# Minibinder design against a phosphodiester glycosidase domain-containing protein

The target was a phosphodiester glycosidase domain-containing protein from Catenulisporales.

Target sequence: MTNTGTGWRLSDADDAGVGYDGEQARRLIGSRFAWATAETWFAADDGRRLGVVTNGARAMVILVNGDDDPGEHLAAFGAEGESCGYILANGQSDTYADRDTVPLDTAGRAVAHLIDHGTWPDDVGVIADRGDPT

Starting binder sequence: RRRIRLARFPSAPYPPLEPIAELDDDDRAQFRVVDRLGGAPFLLTGTATLNPDGSFSAKNTTRRVTEEEAAR

In silico complex, binder last:
């Protein structure tokens, strides 16, 4: 039995409240860059929020437990360098270290797993922003 | 002076940051801002420009930092 007590909904301003399962979320994330809007947010019934911003090749993926939680983000340990072109909802263009992002296919798979099962896949790195950065 | 608002990470459902810096005479700002979420410091660095059409463009890097680095 998968995660049956938690529903996830898109929380973007235009489509707030639309329910998504993992495959729907993966499909949305994979298509979002072509729409000039690279930032996607989902909200769970339990107050968690899941954000994805992509530059078309990679994604920054963050999960927070509530409004004042620094949360955690997916990581590609061993990746070096940085990539730009992550356009946030306010139009801001961010650059992130590649270590702090994952390939877009990995992001879609991980988000789908989180939505469907309540956990990250075992083979994806996670950095907790709640703790010390050391 | 005119100021801009930034976002840390893709955290769109959260309140925006406080204004970061005033634009200079060339309608540009260079910023280094520490913002805190749940007490955890994040460092935002980058540049912003007021475009001729009245819109803003901003380039930013956000990362989690130590308290020592935040104080620098």
């Amino acid at each position: 039995m998968t995660n049956t007590g938690t529903g996830w909904r898109l929380s973007d301003a235009d489509d707030a409240g639309v329910g998504y399962d993992g495959e729907q979320a993966r499909r949305l994330i994979g298509s979002r860059f072509a729409w000039a809007t690279a930032e996607t947010w989902f909200a769970a019934d339990d107050g968690r929020r899941l954000g994805v911003v992509t530059n078309g090749a990679r994604a920054m993926v963050i999960l927070v437990n509530g409004d004042d939680d620094p949360g955690e983000h997916l990581a590609a340990f061993g990746a070096e360098g940085e990539s730009c072109g992550y356009i946030l909802a306010n139009g801001q263009s961010d650059t992130y270290a590649d270590r702090d992002t994952v390939p877009l296919d990995t992001a879609g798979r991980a988000v789908a797993h989180l939505i469907d099962h309540g956990t990250w896949p075992d083979d994806v790195g996670v950095i907790a922003d709640r703790g010390d950065p050391t | 002076r005119r100021r801009i608002r930034l976002a840390r990470f893709p955290s769109a459902p959260y309140p925006p940051l406080e204004p970061i810096a005033e634009l200079d005479d060339d309608d540009r700002a260079q910023f280094r801002v520490v913002d805190r979420l749940g007490g955890a410091p994040f460092l935002l660095t980058g540049t912003a420009t007021l475009n001729p059409d009245g819109s803003f463009s901003a380039k930013n890097t956000t990362r989690r930092v130590t308290e020592e680095e935040a104080a620098r």

All structures and binding effects described here were predicted, and none were measured.

## Binder loops and the strands beside them

The first design changed binder Tyr14 to Asn and Arg64 to Leu. Tyr14 had rested against target Val64 and Asp67, while Arg64 had hydrogen-bonded to the backbone of target Asp129 and Gly131. It ranked far worse than the starting sequence, which remained the parent sequence. No reliable binding position emerged, perhaps because Asn offered less packing surface and the Leu side chain could not donate hydrogen bonds.

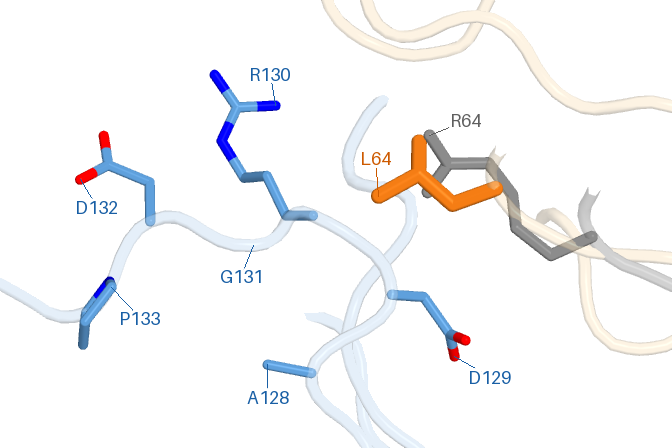
Binder Arg64 to Leu near target Asp129, Arg130 and Gly131, with the old side chain gray, the new one orange and target residues blue. Each close-up shows one of several predicted models, with close polar atoms joined by dashes; the discussion ignores those that don't recur across predictions.

Binder Ser11 to Asp, Leu37 to Met, Gly38 to Ala and Ala58 to Ser came next. Ser11 had grazed target Glu39 and Trp41, Leu37 had covered target Asp68 through Pro70, and the backbones of Gly38 and Ala58 had bonded to target Asp68 and Ser93, respectively. The predicted effect was strongly negative, and the binder's placement was uncertain. An added acid near target Glu39 may have contributed.

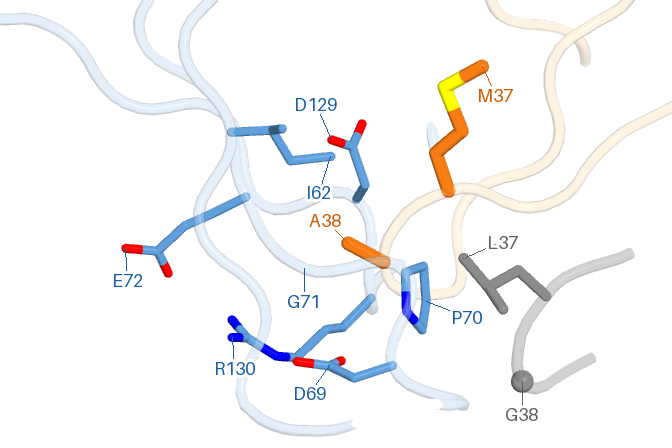
Binder Leu37 to Met and Gly38 to Ala, with target Asp69, Pro70 and Gly71.

Another design combined binder Ala7 to Gly, Pro13 to Tyr, Phe42 to Asn and Val65 to Ala. Ala7 had made a backbone hydrogen bond to target Gln92, Pro13 had met target Trp41 and Arg49, Phe42 had lain on target Pro70, and Val65 had brushed target Pro133. It ranked much lower, with no dependable complex. A looser loop or the loss of the Phe42 ring could have been responsible.

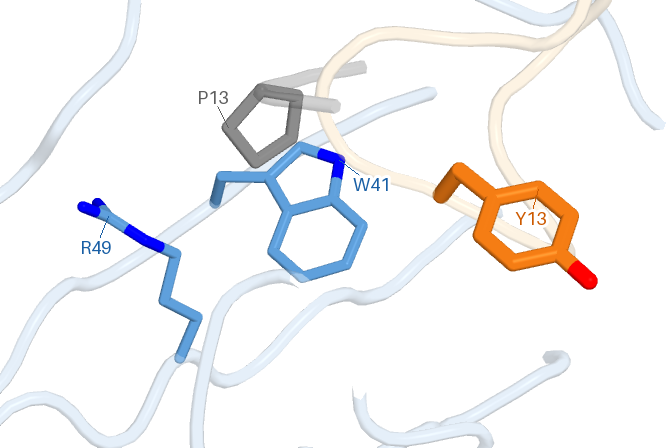
Binder Pro13 to Tyr beside target Trp41 and Arg49.

Binder Pro10 to Ser was tried with Leu37 to Tyr, Phe42 to Leu and Arg64 to Phe. Pro10 had sat among target Glu39, Trp41, Val53, Met60 and Ile62. Leu37 and Phe42 had shared target Pro70, and Arg64 had bonded to the target backbone. The set was computed to be highly unfavorable, and its contacts were unresolved. Small, polar Ser plausibly suited that largely hydrophobic patch poorly.

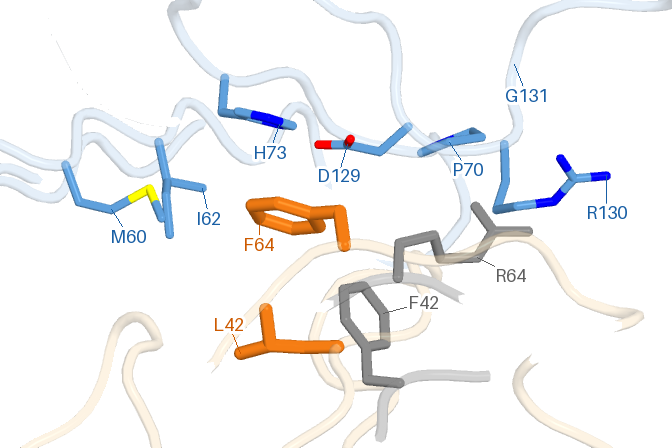
Binder Arg64 to Phe and Phe42 to Leu, with target Pro70, Asp129 and Arg130.

## The strand pairing and the hydrophobic patch

The next mutations were binder Pro13 to Ala, Phe42 to Tyr, Phe56 to Val and Asn60 to His. Pro13 had touched target Trp41 and Arg49, Phe42 had touched target Pro70, and Phe56 had lacked a stable partner. Asn60, in the binder's fifth strand, had run along target Gln92 through Thr95. This design ranked better and became the parent sequence.

The binder shifted on the target. Val56 now paired its backbone with target Ser93, Ala58 added a pairing with target Thr95, and Lys59 formed a salt bridge with target Glu82, while His60 kept only a hydrogen bond to target Asp94. Tyr42 stayed on target Pro70 and bonded to the backbone of target Arg130, probably through its new hydroxyl. These gains may have outweighed packing lost at binder positions 13, 14 and 37, though no mutation could be credited alone.

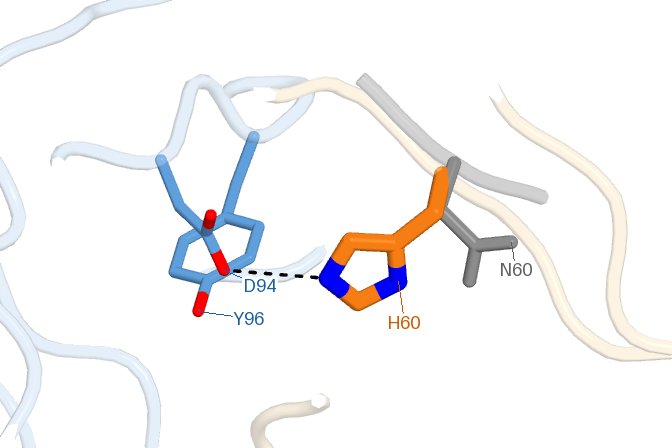
Binder Asn60 to His beside target Asp94 and Tyr96.

Binder Pro10 to Arg was then paired with Leu17 to Pro, both in loop positions. Pro10 had by now contacted only target Met60 and Ile62, and Leu17 had made no lasting contact. The pair was predicted to be beneficial and was carried forward. Arg10 lay against target Ile62, hydrogen-bonded to target His73 and the Pro70 backbone, and formed a salt bridge with target Asp129. Pro17 remained unengaged, and Gly38 lost a backbone pairing with target Asp68. Arginine's reach to polar groups beyond the hydrophobic patch was the likelier source of the gain.

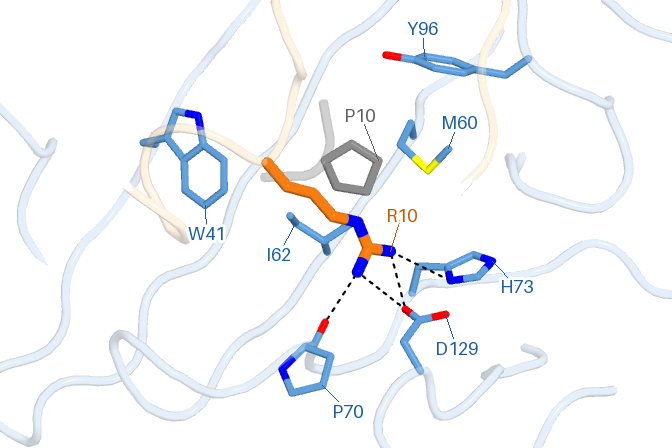
Binder Pro10 to Arg among target Ile62, Pro70, His73 and Asp129.

Binder Ala7 to Pro and Arg10 to Phe replaced a residue bonded to target Gln92 and one linked to target Pro70, His73 and Asp129. The design ranked far below the parent sequence and could not be placed reliably. Proline lacks a backbone NH and phenylalanine lacks a charge, so either could have broken polar contacts.

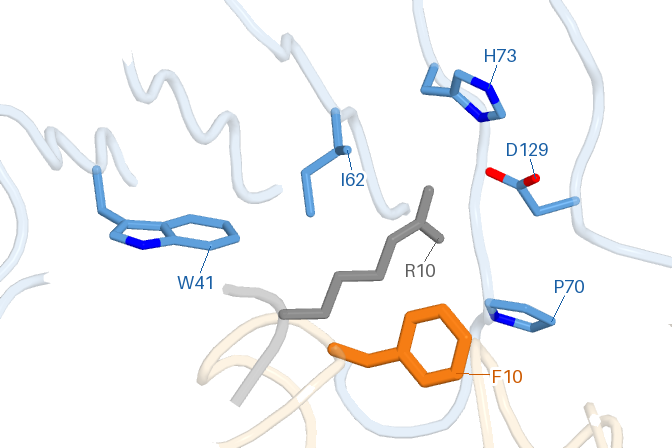
Binder Arg10 to Phe with target Ile62, His73 and Asp129.

Binder Ala7 to Asp came with Arg36 to His, Val56 to Ile and Lys59 to Leu. Ala7 and Val56 had leaned on target Gln92, Arg36 had skimmed target Asp68, and Lys59 had paired with target Glu82. Together they were predicted to be strongly deleterious, leaving the binding geometry undetermined. Leu could not have kept the salt bridge, and Asp may have fitted poorly beside target Gln92.

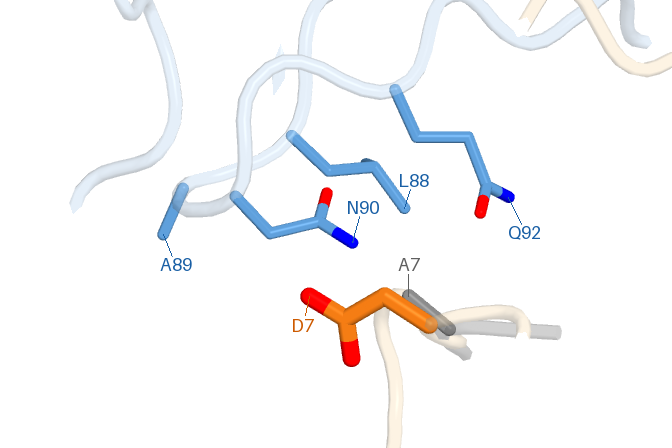
Binder Ala7 to Asp near target Leu88, Asn90 and Gln92.

Binder Ala12 to Pro and Thr45 to Phe altered a loop residue lying on target Trp41 and a strand residue with no regular target contact. This design ranked lower. Pro12 stayed on target Trp41, and Phe45 found no partner. Binder Ser11 gained packing against target Trp41 and Arg49, and Gly38 regained its backbone pairing, but Arg10 let go of target Ile62, His73 and Asp129. Proline may have reshaped the loop, although the cost could equally have come from Phe45.

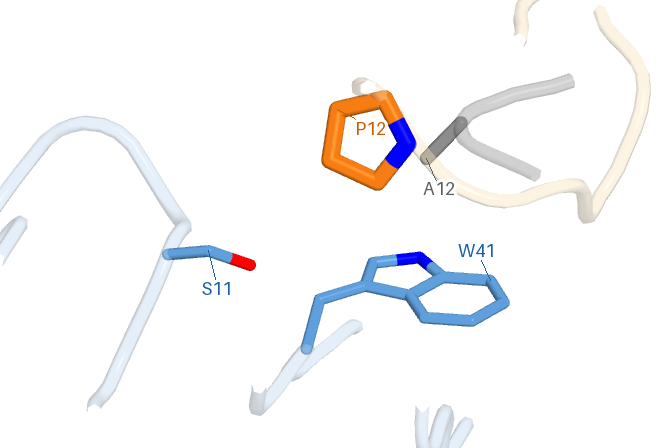
Binder Ala12 to Pro beside the target's Ser11 and Trp41.

Binder Phe9 to Met and Lys59 to Met were introduced together. Phe9 had nestled among target Glu39, Trp41, Gly51 through Val53, Met60, Ile62 and Leu88, while Lys59 had contacted target Glu82 and Thr95. The result was computed to be very unfavorable. Met9 retained much of the patch but missed target Glu39 and Leu88, Met59 kept its packing without the salt bridge, and Arg10 lost target Ile62 and His73. Flexible, neutral methionine apparently could not replace the ring, the charge, or both.

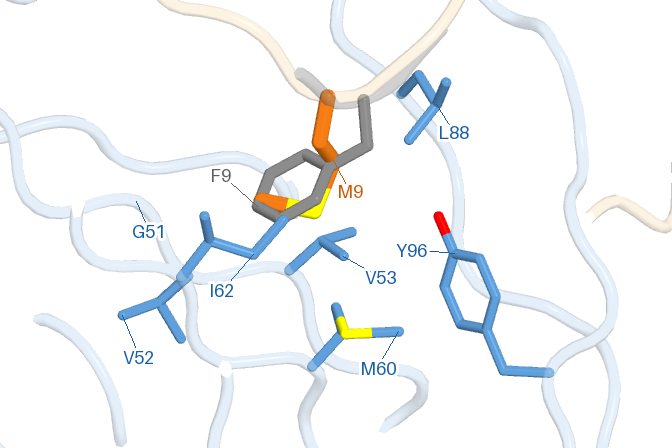
Binder Phe9 to Met among target Val53, Met60, Ile62 and Leu88.

## The target's acidic loop

One design carried binder Leu37 to Phe and His60 to Leu. In the parent sequence, Leu37 had touched target Pro70 and His60 had hydrogen-bonded to target Asp94. The predicted effect was negative. Phe37 spread across target Asp68, Asp69 and Pro70, and binder Arg63 bonded to target Thr134, but Leu60 made only glancing contacts and Arg10 lost target His73. The missing hydrogen bonds may have cost more than the wider packing supplied.

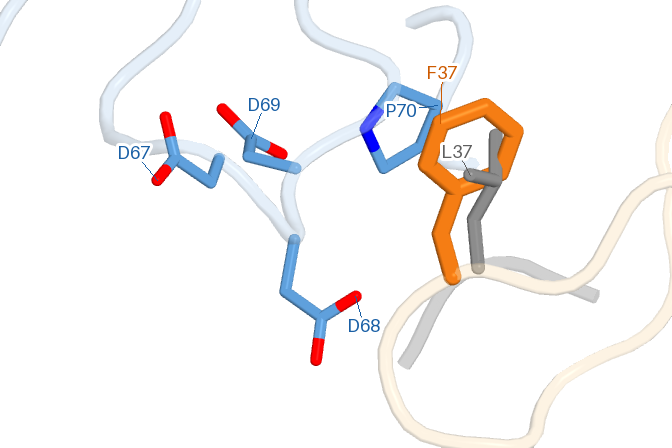
Binder Leu37 to Phe beside target Asp67 through Pro70.

Binder Leu37 to Phe appeared again with Leu6 to Arg, Arg36 to Leu and Lys59 to Arg. Leu6 and Arg36 had lightly touched target Gln92 and Asp68, respectively, while Leu37 had met target Pro70 and Lys59 target Glu82. The combination ranked far worse. It gave no trustworthy complex, so contacts could not explain the drop.

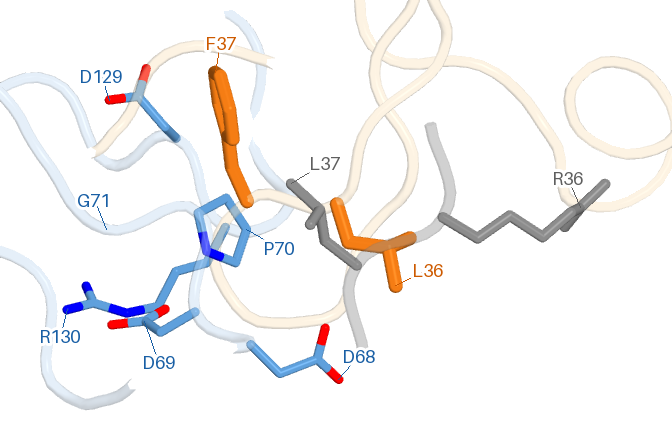
Binder Leu37 to Phe and Arg36 to Leu, with target Asp68, Asp69 and Pro70.

## The binder's N-terminal loop and neighboring contacts

Binder Arg10 to Pro was combined with Ala13 to Arg, Pro17 to Ile and Ala58 to Leu. Arg10 had reached target His73 and Asp129, Ala13 had settled against target Trp41 and Val64, Pro17 had been free of stable contacts, and Ala58 had paired with target Ser93 and Thr95. The design ranked much lower, with no clear binding mode. Proline had been accommodated at position 10 earlier, so crowding at the former alanines may have compounded the loss of arginine.

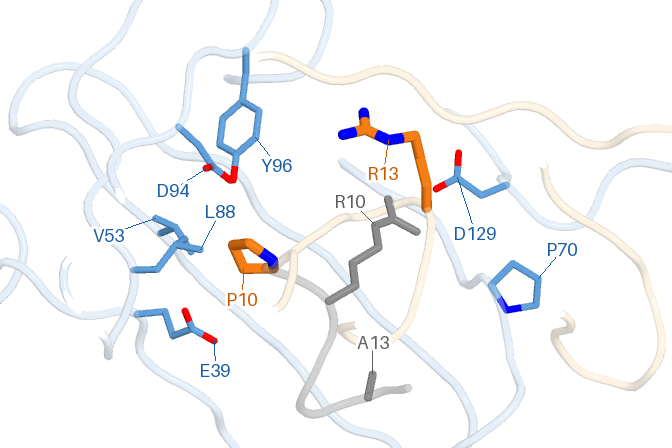
Binder Arg10 to Pro and Ala13 to Arg, with target Glu39, Pro70 and Asp129.

Binder Ala7 to Leu, Tyr14 to Leu, Ser57 to Thr and Arg64 to Ile followed. The old residues had touched target Gln92, Pro70, Ser93 (faintly) and Gly131, respectively. These mutations were predicted to be highly deleterious, and the binder had no convincing position. Limited room at position 7 was one possible cause, but alanine was never replaced there alone.

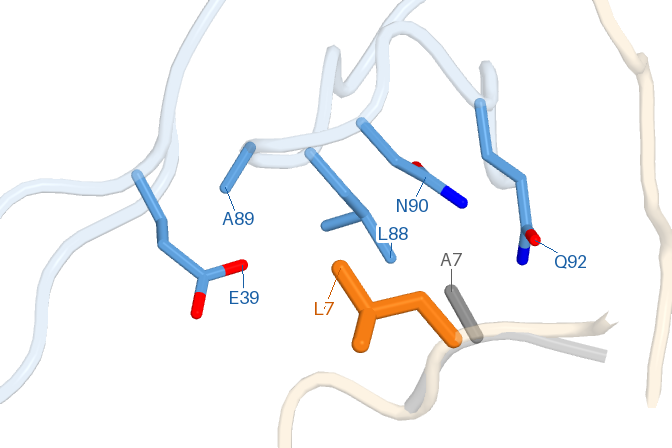
Binder Ala7 to Leu near target Leu88, Asn90 and Gln92.

Another set comprised binder Arg8 to Leu, Ala12 to Phe, Tyr14 to Arg and Arg64 to Glu. Their predecessors had contacted target Leu88 (marginally), Trp41, Pro70 and Gly131, in that order. The predicted effect was strongly negative. Phe12 moved to target Pro70 and Asp129, Arg14 made only slight contacts, and Leu8 and Glu64 held none steadily. Arg10 and Gly38 also lost interactions. The bulky ring may have displaced the loop, and nearby target aspartates may have repelled Glu64.

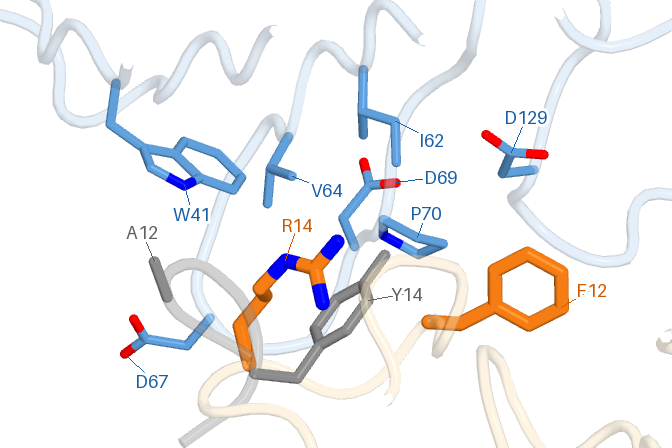
Binder Tyr14 to Arg and Ala12 to Phe, with target Trp41, Val64, Pro70 and Asp129.

Binder Phe9 to Pro and Ala13 to Pro changed the ring in the hydrophobic patch and the small residue against target Trp41 and Val64. The pair ranked far worse. Pro9 reached only target Ile62 and Leu88, Pro13 had no persistent contact, and Arg10 lost target Ile62, His73 and Asp129. Proline was probably too compact to fill the space left by phenylalanine.

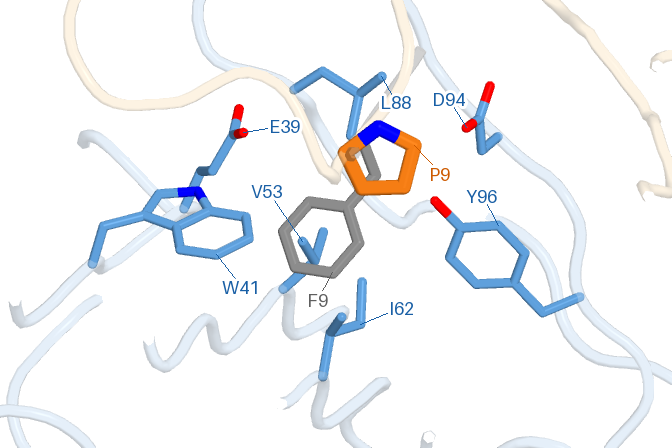
Binder Phe9 to Pro among target Trp41, Val53, Ile62 and Leu88.

Binder Phe9 to Ile was tested with Arg5 to Tyr, Ala13 to Pro and Leu37 to Lys. Phe9 had filled the patch, Arg5 had grazed target Gln92, Ala13 had met target Trp41 and Val64, and Leu37 had met target Pro70. The design was computed to be highly unfavorable. Ile9 stayed in the patch and added target Tyr96 but missed target Glu39, Gly51 and Val52. Lys37 bonded to the backbone of target Asp67, while Pro13 disengaged and Arg10 lost its salt bridge. A branched side chain may have been a poor substitute for a flat ring.

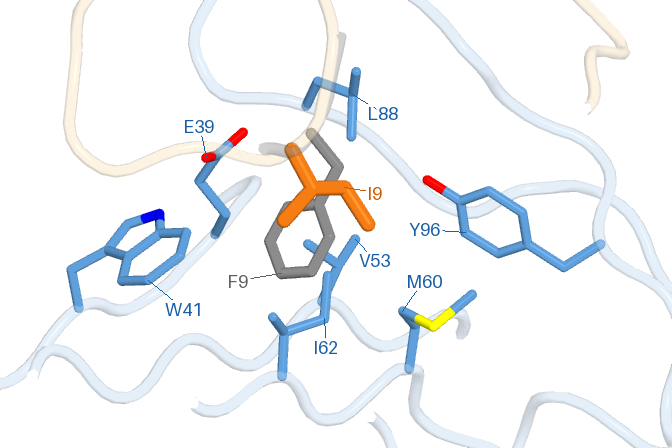
Binder Phe9 to Ile among target Trp41, Val53, Met60 and Tyr96.

Binder Leu6 to Ile, Ala12 to Pro, Gln30 to Thr and Leu37 to Tyr were made together. Leu6 had brushed target Gln92, Ala12 had lain on target Trp41, Gln30 had lacked a steady partner, and Leu37 had touched target Pro70. This design ranked higher, and its mutations were kept.

Tyr37 covered target Asp68 through Pro70, while contacts at the other mutated positions were unchanged. As in the earlier Pro12 design, binder Ser11 gained target Trp41 and Arg49, and Arg10 lost target Ile62, His73 and Asp129. This time Arg10 also bonded to the backbone of target Asp69. A ring with a polar tip may have suited the acidic loop, but Phe37 had covered the same residues in a lower-ranking design, so that packing alone did not explain the outcome.

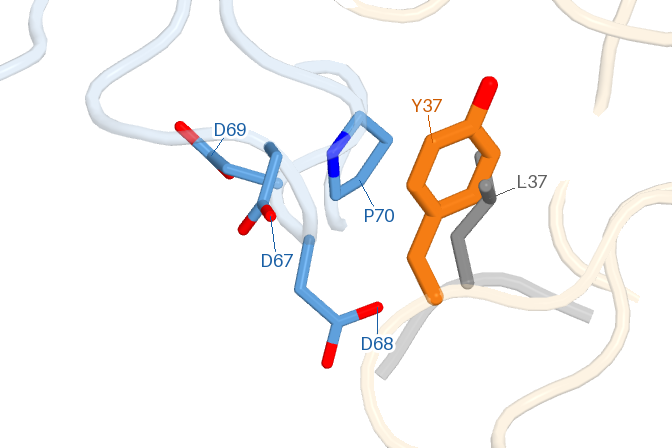
Binder Leu37 to Tyr beside target Asp67 through Pro70.

## The whole interface

That design was the best overall and ranked far better than the start, with a confidently predicted interface. Its new residues were Ile6, Arg10, Pro12, Ala13, Pro17, Thr30, Tyr37, Tyr42, Val56 and His60.

Final binder sequence: RRRIRIARFRSPAYPPPEPIAELDDDDRATFRVVDRYGGAPYLLTGTATLNPDGSVSAKHTTRRVTEEEAAR

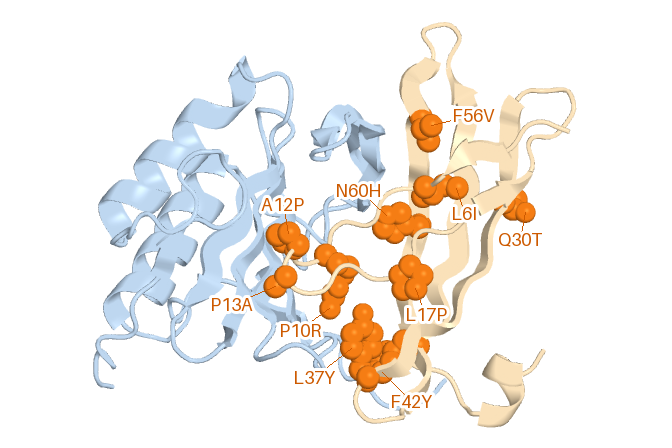
The final complex, with the target pale blue, the binder pale orange and side chains that differ from the start as orange spheres.

The predictions favored a binder loop that placed Phe9 in the hydrophobic patch around target Trp41, Val53, Met60 and Ile62, with small alanines at positions 7 and 13. They also favored a long hydrogen-bond donor, Arg, at position 10, although its salt bridge was dispensable. Binder tyrosines at 14, 37 and 42 lined the target loop from Gly66 to Pro70.

Along target Gln92 through Thr95, the preferred binder paired its backbone through compact Val56 and Ala58. It offered a positive Lys59 to target Glu82, a polar His60 to target Asp94, and Arg64 to the backbone of the target's C-terminal loop. With the caveat that every mutation came in combination, the predictions argued against removing the ring at binder position 9, replacing Ala7, enlarging Ala58, or putting nonpolar side chains at 59, 60 and 64.